# Fitting a nanobody to a strand and helix of a PqqD family protein

An exposed β-strand beside a helix poses a mixed chemical problem. The strand offers backbone groups that need well-aligned hydrogen-bond partners, while the neighbouring surface intersperses hydrophobic side chains with carboxylates that are costly to strip of water. This was the site presented by the target, a PqqD family protein from Alphaproteobacteria, possibly one domain of it.

Target sequence: MIFPPETVFTRSPDPLTTEIDGDVVMMDLASSAYFNLDSIGAAIWARLETPTRFEDLCGELHARYDAPLDIIRRDVAALLADMLTHGLVRKEAT

Starting nanobody: QVQLQESGGGLVQPGGSLRLSCAASGTLVEDQDLGWYRQAPGKERELVASITSSNLLEYAESVEGRFTISRDNVKNTLYLQMNSLKPEDTAMYYCRDFNTDSWGQGTQVTVSS

A model of the two together, with the target as the first chain:
């Protein structure tokens, strides 16, 4: 479940978002569902305001958090896959 | 074979709180996408909250801000913390494992004065 390092992700334009106590709350208007991210997910969401390569995202998180890079890649890839499934992020075409 | 067992339902007053538990066997809750559904009499079963193995959380609009889904990987148990309960929350609550499409037997929550 790992993306190629050059894969570019960005936020979907559809969700409305707000921050509550350091967590990100997103509302998908199409489904009327609410999604929450913990502090790590919130950091990823913040970075994806700008189109970001998977490799760059993982490297920035690795510099910020005390965890092995291979663990960061695995966990970031899993969250991005879930967010893609729910339409919260998108891959940019090349 | 995955088995799910709900507990923690009961009778509670409006404004009260309950915590539902879903004990899992045959799988690890940390590896699964899991959720809580509810079904009120005469209505279709509806998703209340879900949590993915990556900790992406989802809530129905009707429960946002009042309910919290979580899991305890050590106890291999999924939880639903229900606060500020309303009569409209009265339903049978079911735990579901999305990866295996497994369901528990349900636990009844009744909100009445």
């Amino acid at each position: 479940m790992i993306f190629p390092p050059e894969t570019v992700f960005t936020r979907s334009p559809d969700p409305l978002t707000t921050e509550i106590d350091g967590d990100v709350v997103m509302m998908d208007l199409a489904s009327s569902a609410y999604f929450n991210l913990d502090s790590i997910g919130a950091a990823i969401w913040a970075r994806l305001e700008t189109p970001t390569r998977f490799e760059d995202l993982c490297g920035e998180l690795h510099a910020r958090y005390d965890a092995p890079l291979d663990i960061i890649r695995r966990d970031v890839a899993a969250l991005l896959a879930d967010m893609l499934t729910h339409g919260l992020v998108r891959k940019e075409a090349t | 074979q995955v088995q799910l067992q709900e507990s923690g339902g009961g009778l509670v007053q409006p404004g009260g709180s309950l915590r539902l538990s879903c004990a899992a066997s045959g799988t690890l809750v940390e590896d699964q996408d899991l959720g809580w559904y509810r079904q009120a009499p005469g209505k279709e079963r509806e998703l209340v909250a879900s949590i993915t193995s990556s900790n992406l959380l989802e809530y129905a609009e009707s429960v946002e801000g009042r309910f919290t889904i979580s899991r305890d990987n050590v106890k291999n148990t999924l939880y639903l913390q229900m606060n500020s309960l309303k009569p409209e929350d009265t339903a049978m609550y079911y735990c579901r494992d999305f990866n295996t499409d497994s369901w528990g037997q349900g636990t009844q929550v009744t909100v009445s004065s």

Numbering is sequential along each chain and follows no antibody scheme. All structures and effects on binding described here were computed, and none was measured.

In the starting model, CDR2 supplied most of the interface. Binder L57 and Y59 made backbone hydrogen bonds with target N36 and Y34, while T52 and S54 hydrogen-bonded to target D82 on the helix. Binder L56 and E58 added packing, and framework residues E61 and E64 lay against target Y34. Each mutant was made from the current lead, initially this design, and an edit was carried forward only if it improved the prediction.

## 1. T52A

T52A gave a poorer predicted binder. Binder T52 had both packed against target D82 and hydrogen-bonded to it, whereas the mutant could not be placed confidently on the target. Alanine is short and nonpolar, so it may have left that carboxylate without a useful neighbour.

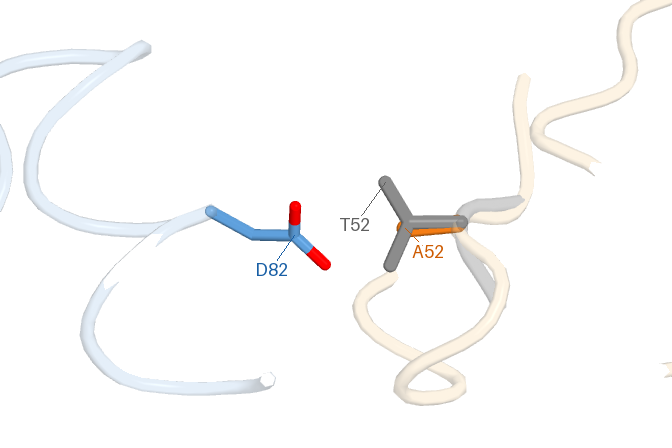
T52A near target D82, overlaid on the earlier pose, with the old side chain gray, the new one orange and target residues blue. Here and below, any dashes link polar atoms that lie close in one sampled model; a bond that most other predictions lack is treated as absent in the text.

## 2. L56Y

With L56Y, predicted affinity was lower. The binder's leucine had nestled among target F35, D82, H86 and L88, where strand and helix meet. No reliable binding mode emerged for tyrosine, whose rigid ring and hydroxyl were plausibly a poor match for this largely hydrophobic space.

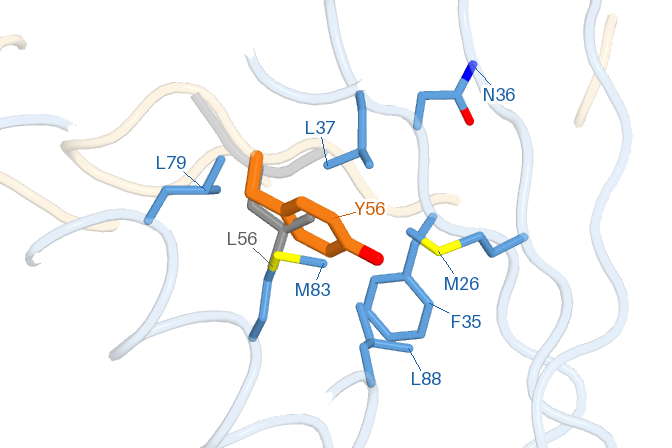
L56Y overlaid on the earlier pose, among target residues including F35, L37, L79, M83 and L88.

## 3. Y59N

The Y59N mutant was predicted to bind more weakly. Binder Y59 had formed a backbone hydrogen bond with target Y34, and after the edit the complex became uncertain. Asparagine has the same backbone groups but is a poor strand former, so it may have held them less well in register.

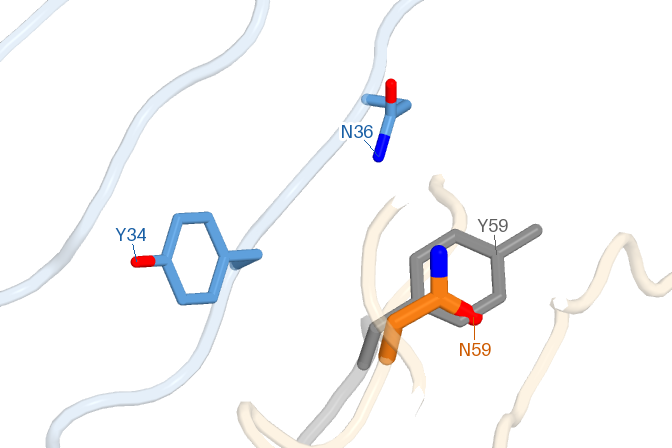
Y59N with target Y34 and N36.

## 4. E58F

E58F lowered predicted affinity. The binder's glutamate had lain against target A33 and F35, which might seem inviting neighbours for an aromatic ring, yet the mutant had no convincing docked arrangement. A flexible chain with a water-friendly tip may suit this spot better than a broad, stiff ring.

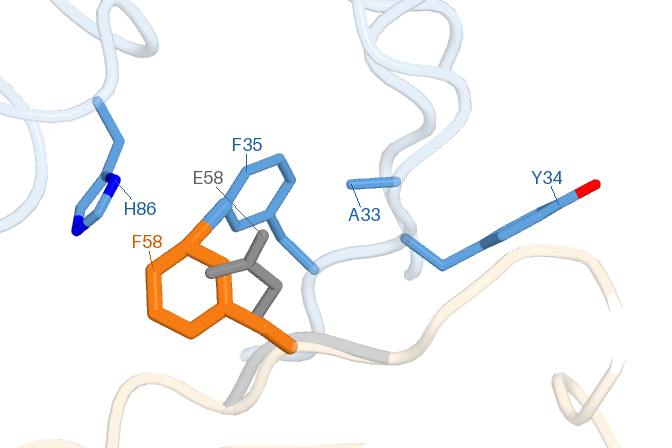
E58F with target A33, Y34, F35 and H86.

## 5. N55G

N55G made the nanobody a poorer predicted binder. Binder N55 had only grazed target N36, so the contacts hardly explain why the mutant's placement became doubtful. One possibility is that glycine loosened the loop between S54 and L56, both of which touched the target.

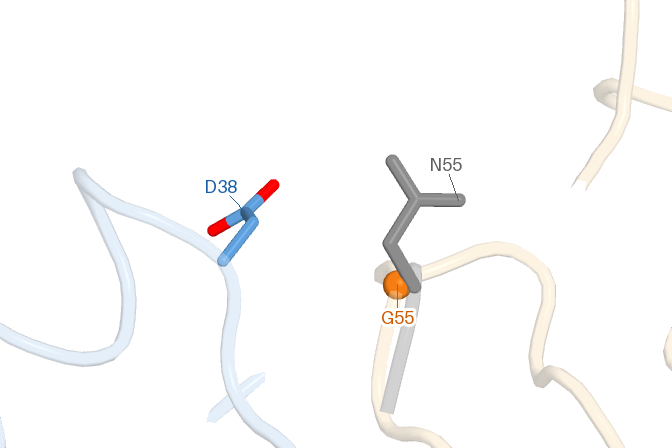
N55G with target D38.

## 6. S54Q

Predicted affinity fell with S54Q. Binder S54 had sat against target A78 and L79 while hydrogen-bonding to D82, and the glutamine mutant yielded no trustworthy complex. Glutamine can donate hydrogen bonds too, but it was probably too long for a position so close to the helix.

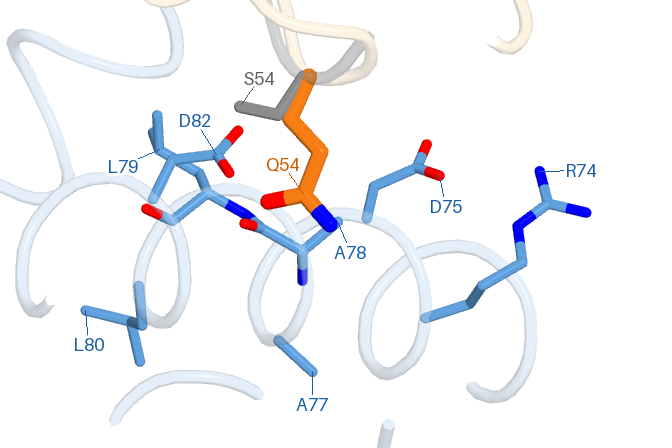
S54Q overlaid on the earlier pose, beside target residues including A78, L79 and D82.

## 7. S54D

S54D was predicted to weaken binding. The serine hydroxyl that had bonded to target D82 gave way to a carboxylate, and the binder's position on the target was left unresolved. Aspartate normally cannot donate that bond, and its added bulk and like charge probably both counted against it.

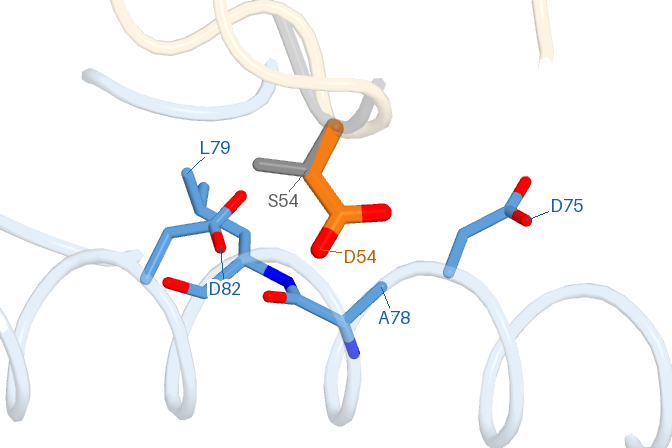
S54D overlaid on the earlier pose, with target D75, A78, L79 and D82.

## 8. L57A

The L57A mutant was a poorer predicted binder. Binder L57 had met target N36 through both a backbone hydrogen bond and packing, but the alanine version did not dock with confidence. A methyl group offers little cover for the paired strands and may have supported the pairing less well.

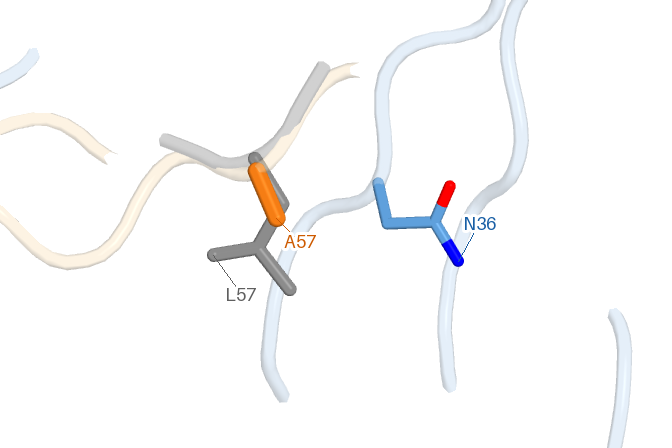
L57A overlaid on the earlier pose, with target N36.

## 9. L57H

With L57H, the nanobody was predicted to bind more weakly. No dependable model showed what became of the leucine's contacts with target N36. Histidine has comparable bulk, which suggests that size alone was insufficient and that a rigid, mostly uncharged ring suited the position poorly.

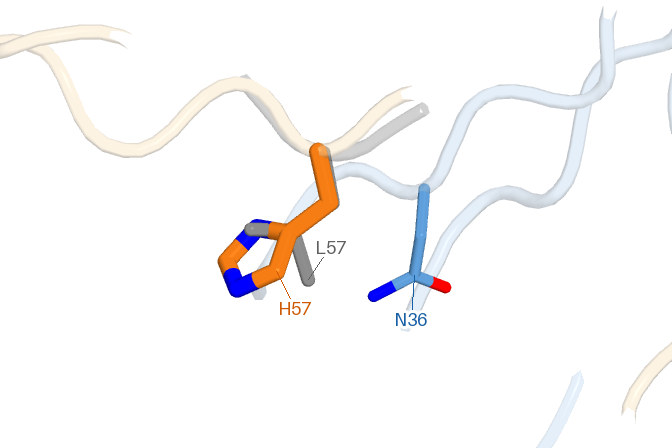
L57H with target N36.

## 10. E58K

E58K raised predicted affinity greatly, and this mutant became the current lead. Binder K58 packed against target A33 and F35 just as the glutamate had, so no new partner at this position accounted for the gain. Charge is the likelier explanation. The target is acidic overall, and lysine replaced a negative charge with a positive one while keeping a flexible chain for packing.

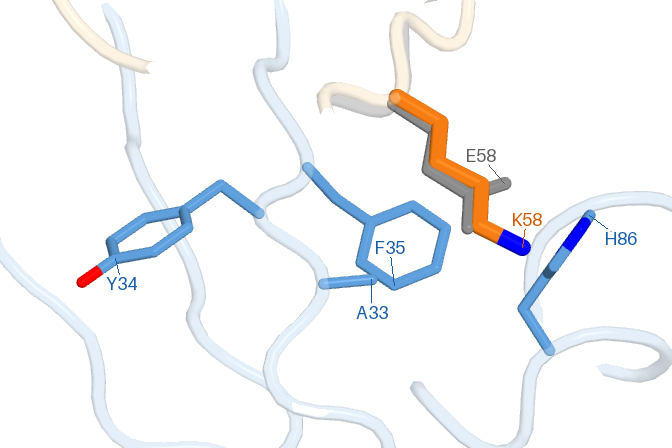
E58K with target A33, Y34, F35 and H86.

## 11. S54T

S54T gave a poorer predicted binder than the E58K lead. Threonine preserved the serine's packing on target A78 and L79 and its hydrogen bond to D82, so the contacts do not explain the loss. Given the glutamine and aspartate results, even one extra methyl group may have been awkward this near the helix.

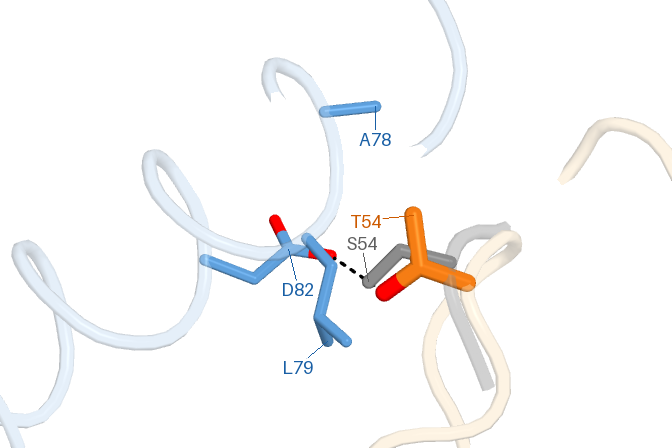
S54T with target A78, L79 and D82.

## 12. Y59T

Y59T left predicted affinity about the same and was not retained. In the current lead, binder Y59 also packed against target N36. Threonine gave up that contact but kept the backbone hydrogen bond to target Y34. Unlike asparagine, it favors strands, which suggests that backbone geometry mattered more than the ring, although the two edits were made in different backgrounds.

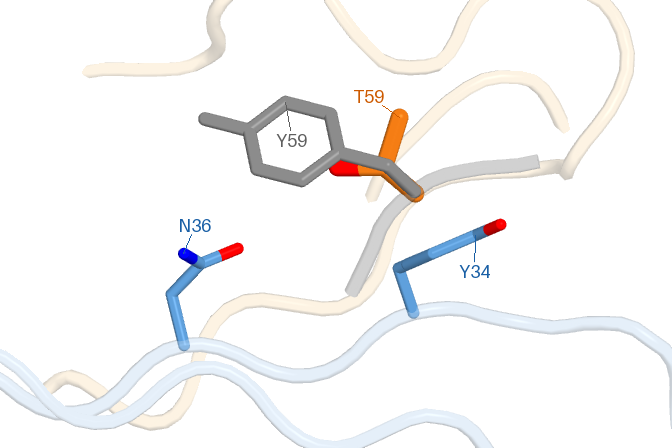
Y59T with target Y34 and N36.

## 13. L56I

The L56I mutant was predicted to bind far more weakly. Leucine had touched target F35, D82, H86 and L88, whereas isoleucine kept only D82 and shifted toward L37, L79 and M83. Binder S54 gained a hydrogen bond to the backbone of target L79 but lost its packing on A78, and binder Y59 lost contact with target N36. Moving the branch closer to the backbone apparently reseated the loop, so equal hydrophobic bulk was not enough.

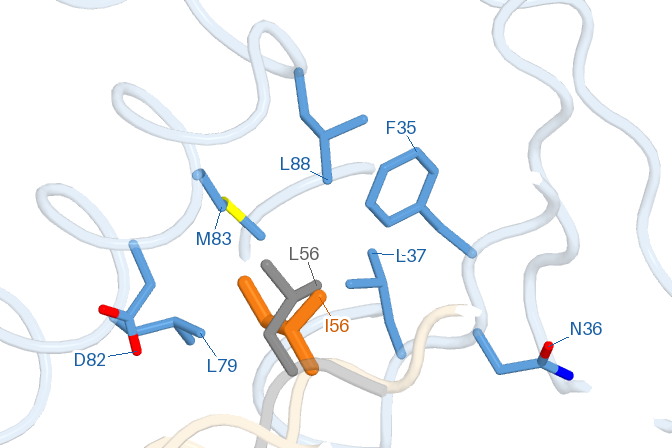
L56I among target residues including F35, L37, L79, D82, M83 and L88.

## 14. L57K

L57K produced a better predicted binder and joined E58K in the current lead. The backbone hydrogen bond with target N36 survived, although in this model neither the new lysine nor binder Y59 packed against N36. A gain despite reduced packing points to electrostatics, with a flexible cation suiting the acidic target in a way that alanine and histidine had not.

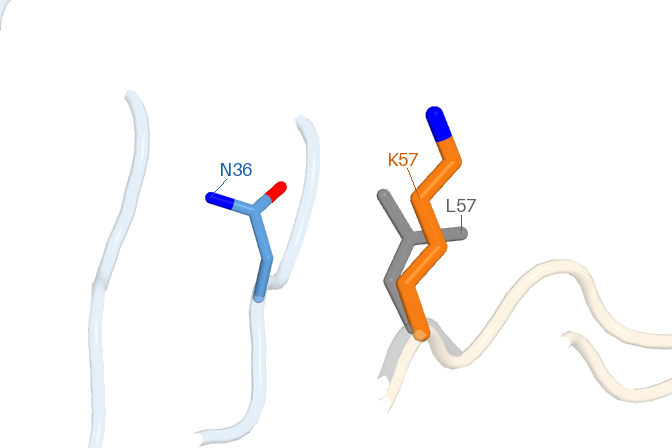
L57K with target N36.

## 15. T52K

With T52K, predicted affinity was essentially unchanged, so the threonine stayed. Lysine still packed against target D82, but it lost the hydrogen bond and formed no salt bridge. Its length and charge may have compensated where alanine could not. Simply placing a cation beside a carboxylate brought no predicted gain.

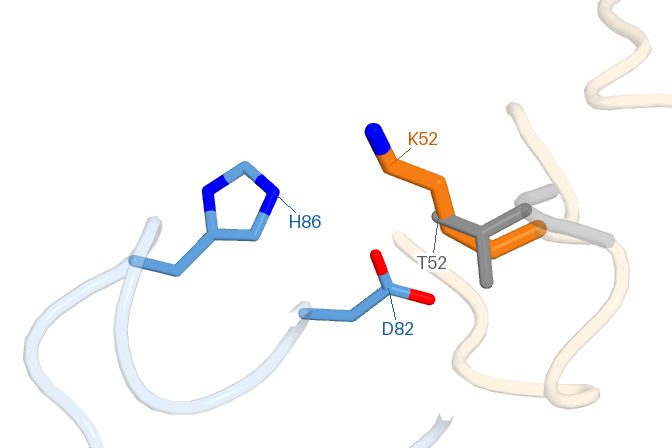
T52K with target D82 and H86.

## 16. N55R

The N55R mutant was predicted to bind more tightly and became the current lead, keeping both earlier lysines. Where the binder's asparagine had only brushed target N36, arginine reached D38 in a target loop and formed a salt bridge. That pairing was the likely source of the gain, since it put a nearly idle position to use.

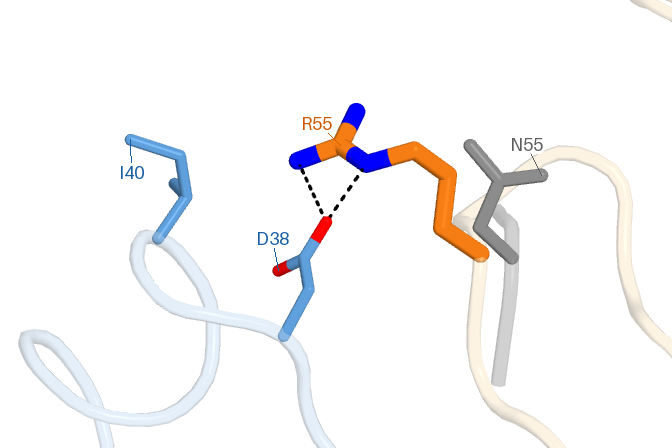
N55R with target D38 and I40.

## 17. K57Q

Predicted affinity was lower with K57Q. In the current lead, binder K57 packed against target N36 as well as pairing with its backbone, and glutamine preserved both contacts. Because glutamine is also long and flexible but neutral, the result supported the inference that lysine's charge was what helped.

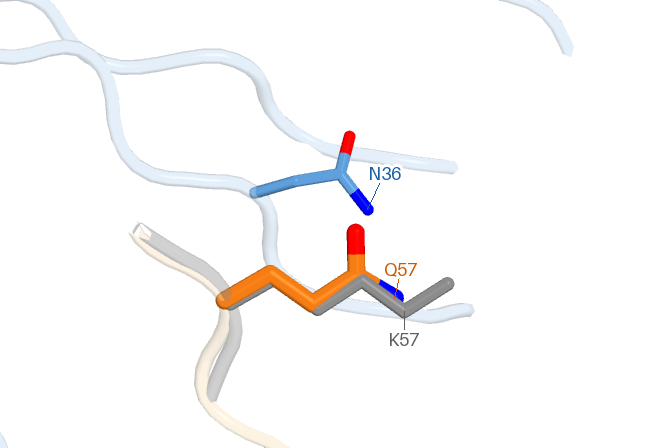
K57Q with target N36.

## 18. R55G

R55G made a poorer predicted binder. The salt bridge to target D38 disappeared, and glycine kept no consistent contact with the target. Binder L56 picked up packing on target H86, which did not make up the difference. Since glycine had also fared worse than asparagine, loop flexibility may have added to the cost of losing the charge pair.

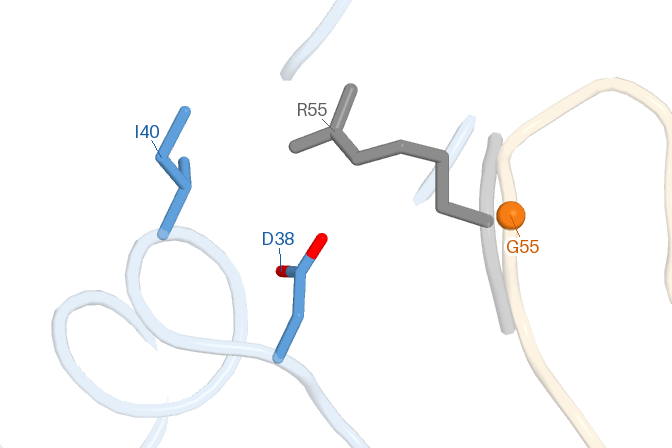
R55G with target D38 and I40.

## The final design

The best design carried N55R, L57K and E58K. It was a far better predicted binder than the starting nanobody, and its interface was modelled with confidence.

Final sequence: QVQLQESGGGLVQPGGSLRLSCAASGTLVEDQDLGWYRQAPGKERELVASITSSRLKKYAESVEGRFTISRDNVKNTLYLQMNSLKPEDTAMYYCRDFNTDSWGQGTQVTVSS

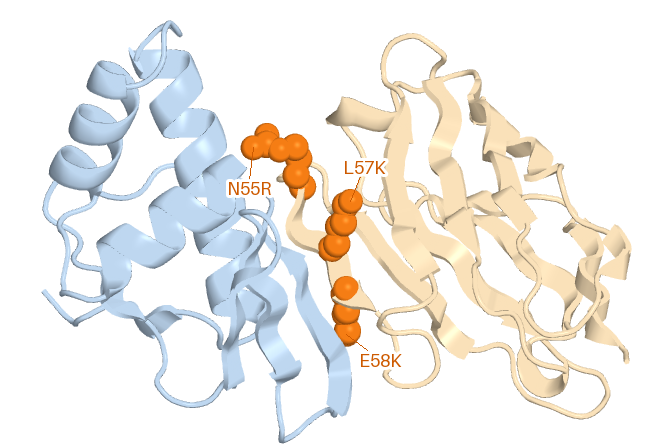
The final complex, with the target pale blue, the binder pale orange and the side chains that differ from the start as orange spheres.

## What this target wants from a binder

The predictions favor a CDR2 that pairs with the target strand, through the backbones of binder positions 57 and 59, and presents positive charge on flexible side chains. Lysine was preferred at 58, over target A33 and F35, where reversing the charge gave the largest predicted gain. It was also preferred at 57, beside target N36, while arginine at 55 reached target D38. Position 59 accepted tyrosine or threonine, both comfortable in a strand.

Toward the helix, the predictions favor an exact fit. Binder position 56 did best with leucine, which finally packed against target F35, L37, D82 and L88. Position 54 did best with serine, small and able to hydrogen-bond to target D82, and position 52 accepted threonine or lysine against the same aspartate. Framework E61 and E64 still contacted target Y34, but their contribution was not tested.

The modelled results argue against alanine at 52, anything larger than serine at 54, glycine at 55, and tyrosine or isoleucine at 56. Along the strand, they disfavor the neutral residues tried at 57, glutamate or phenylalanine at 58, and asparagine at 59.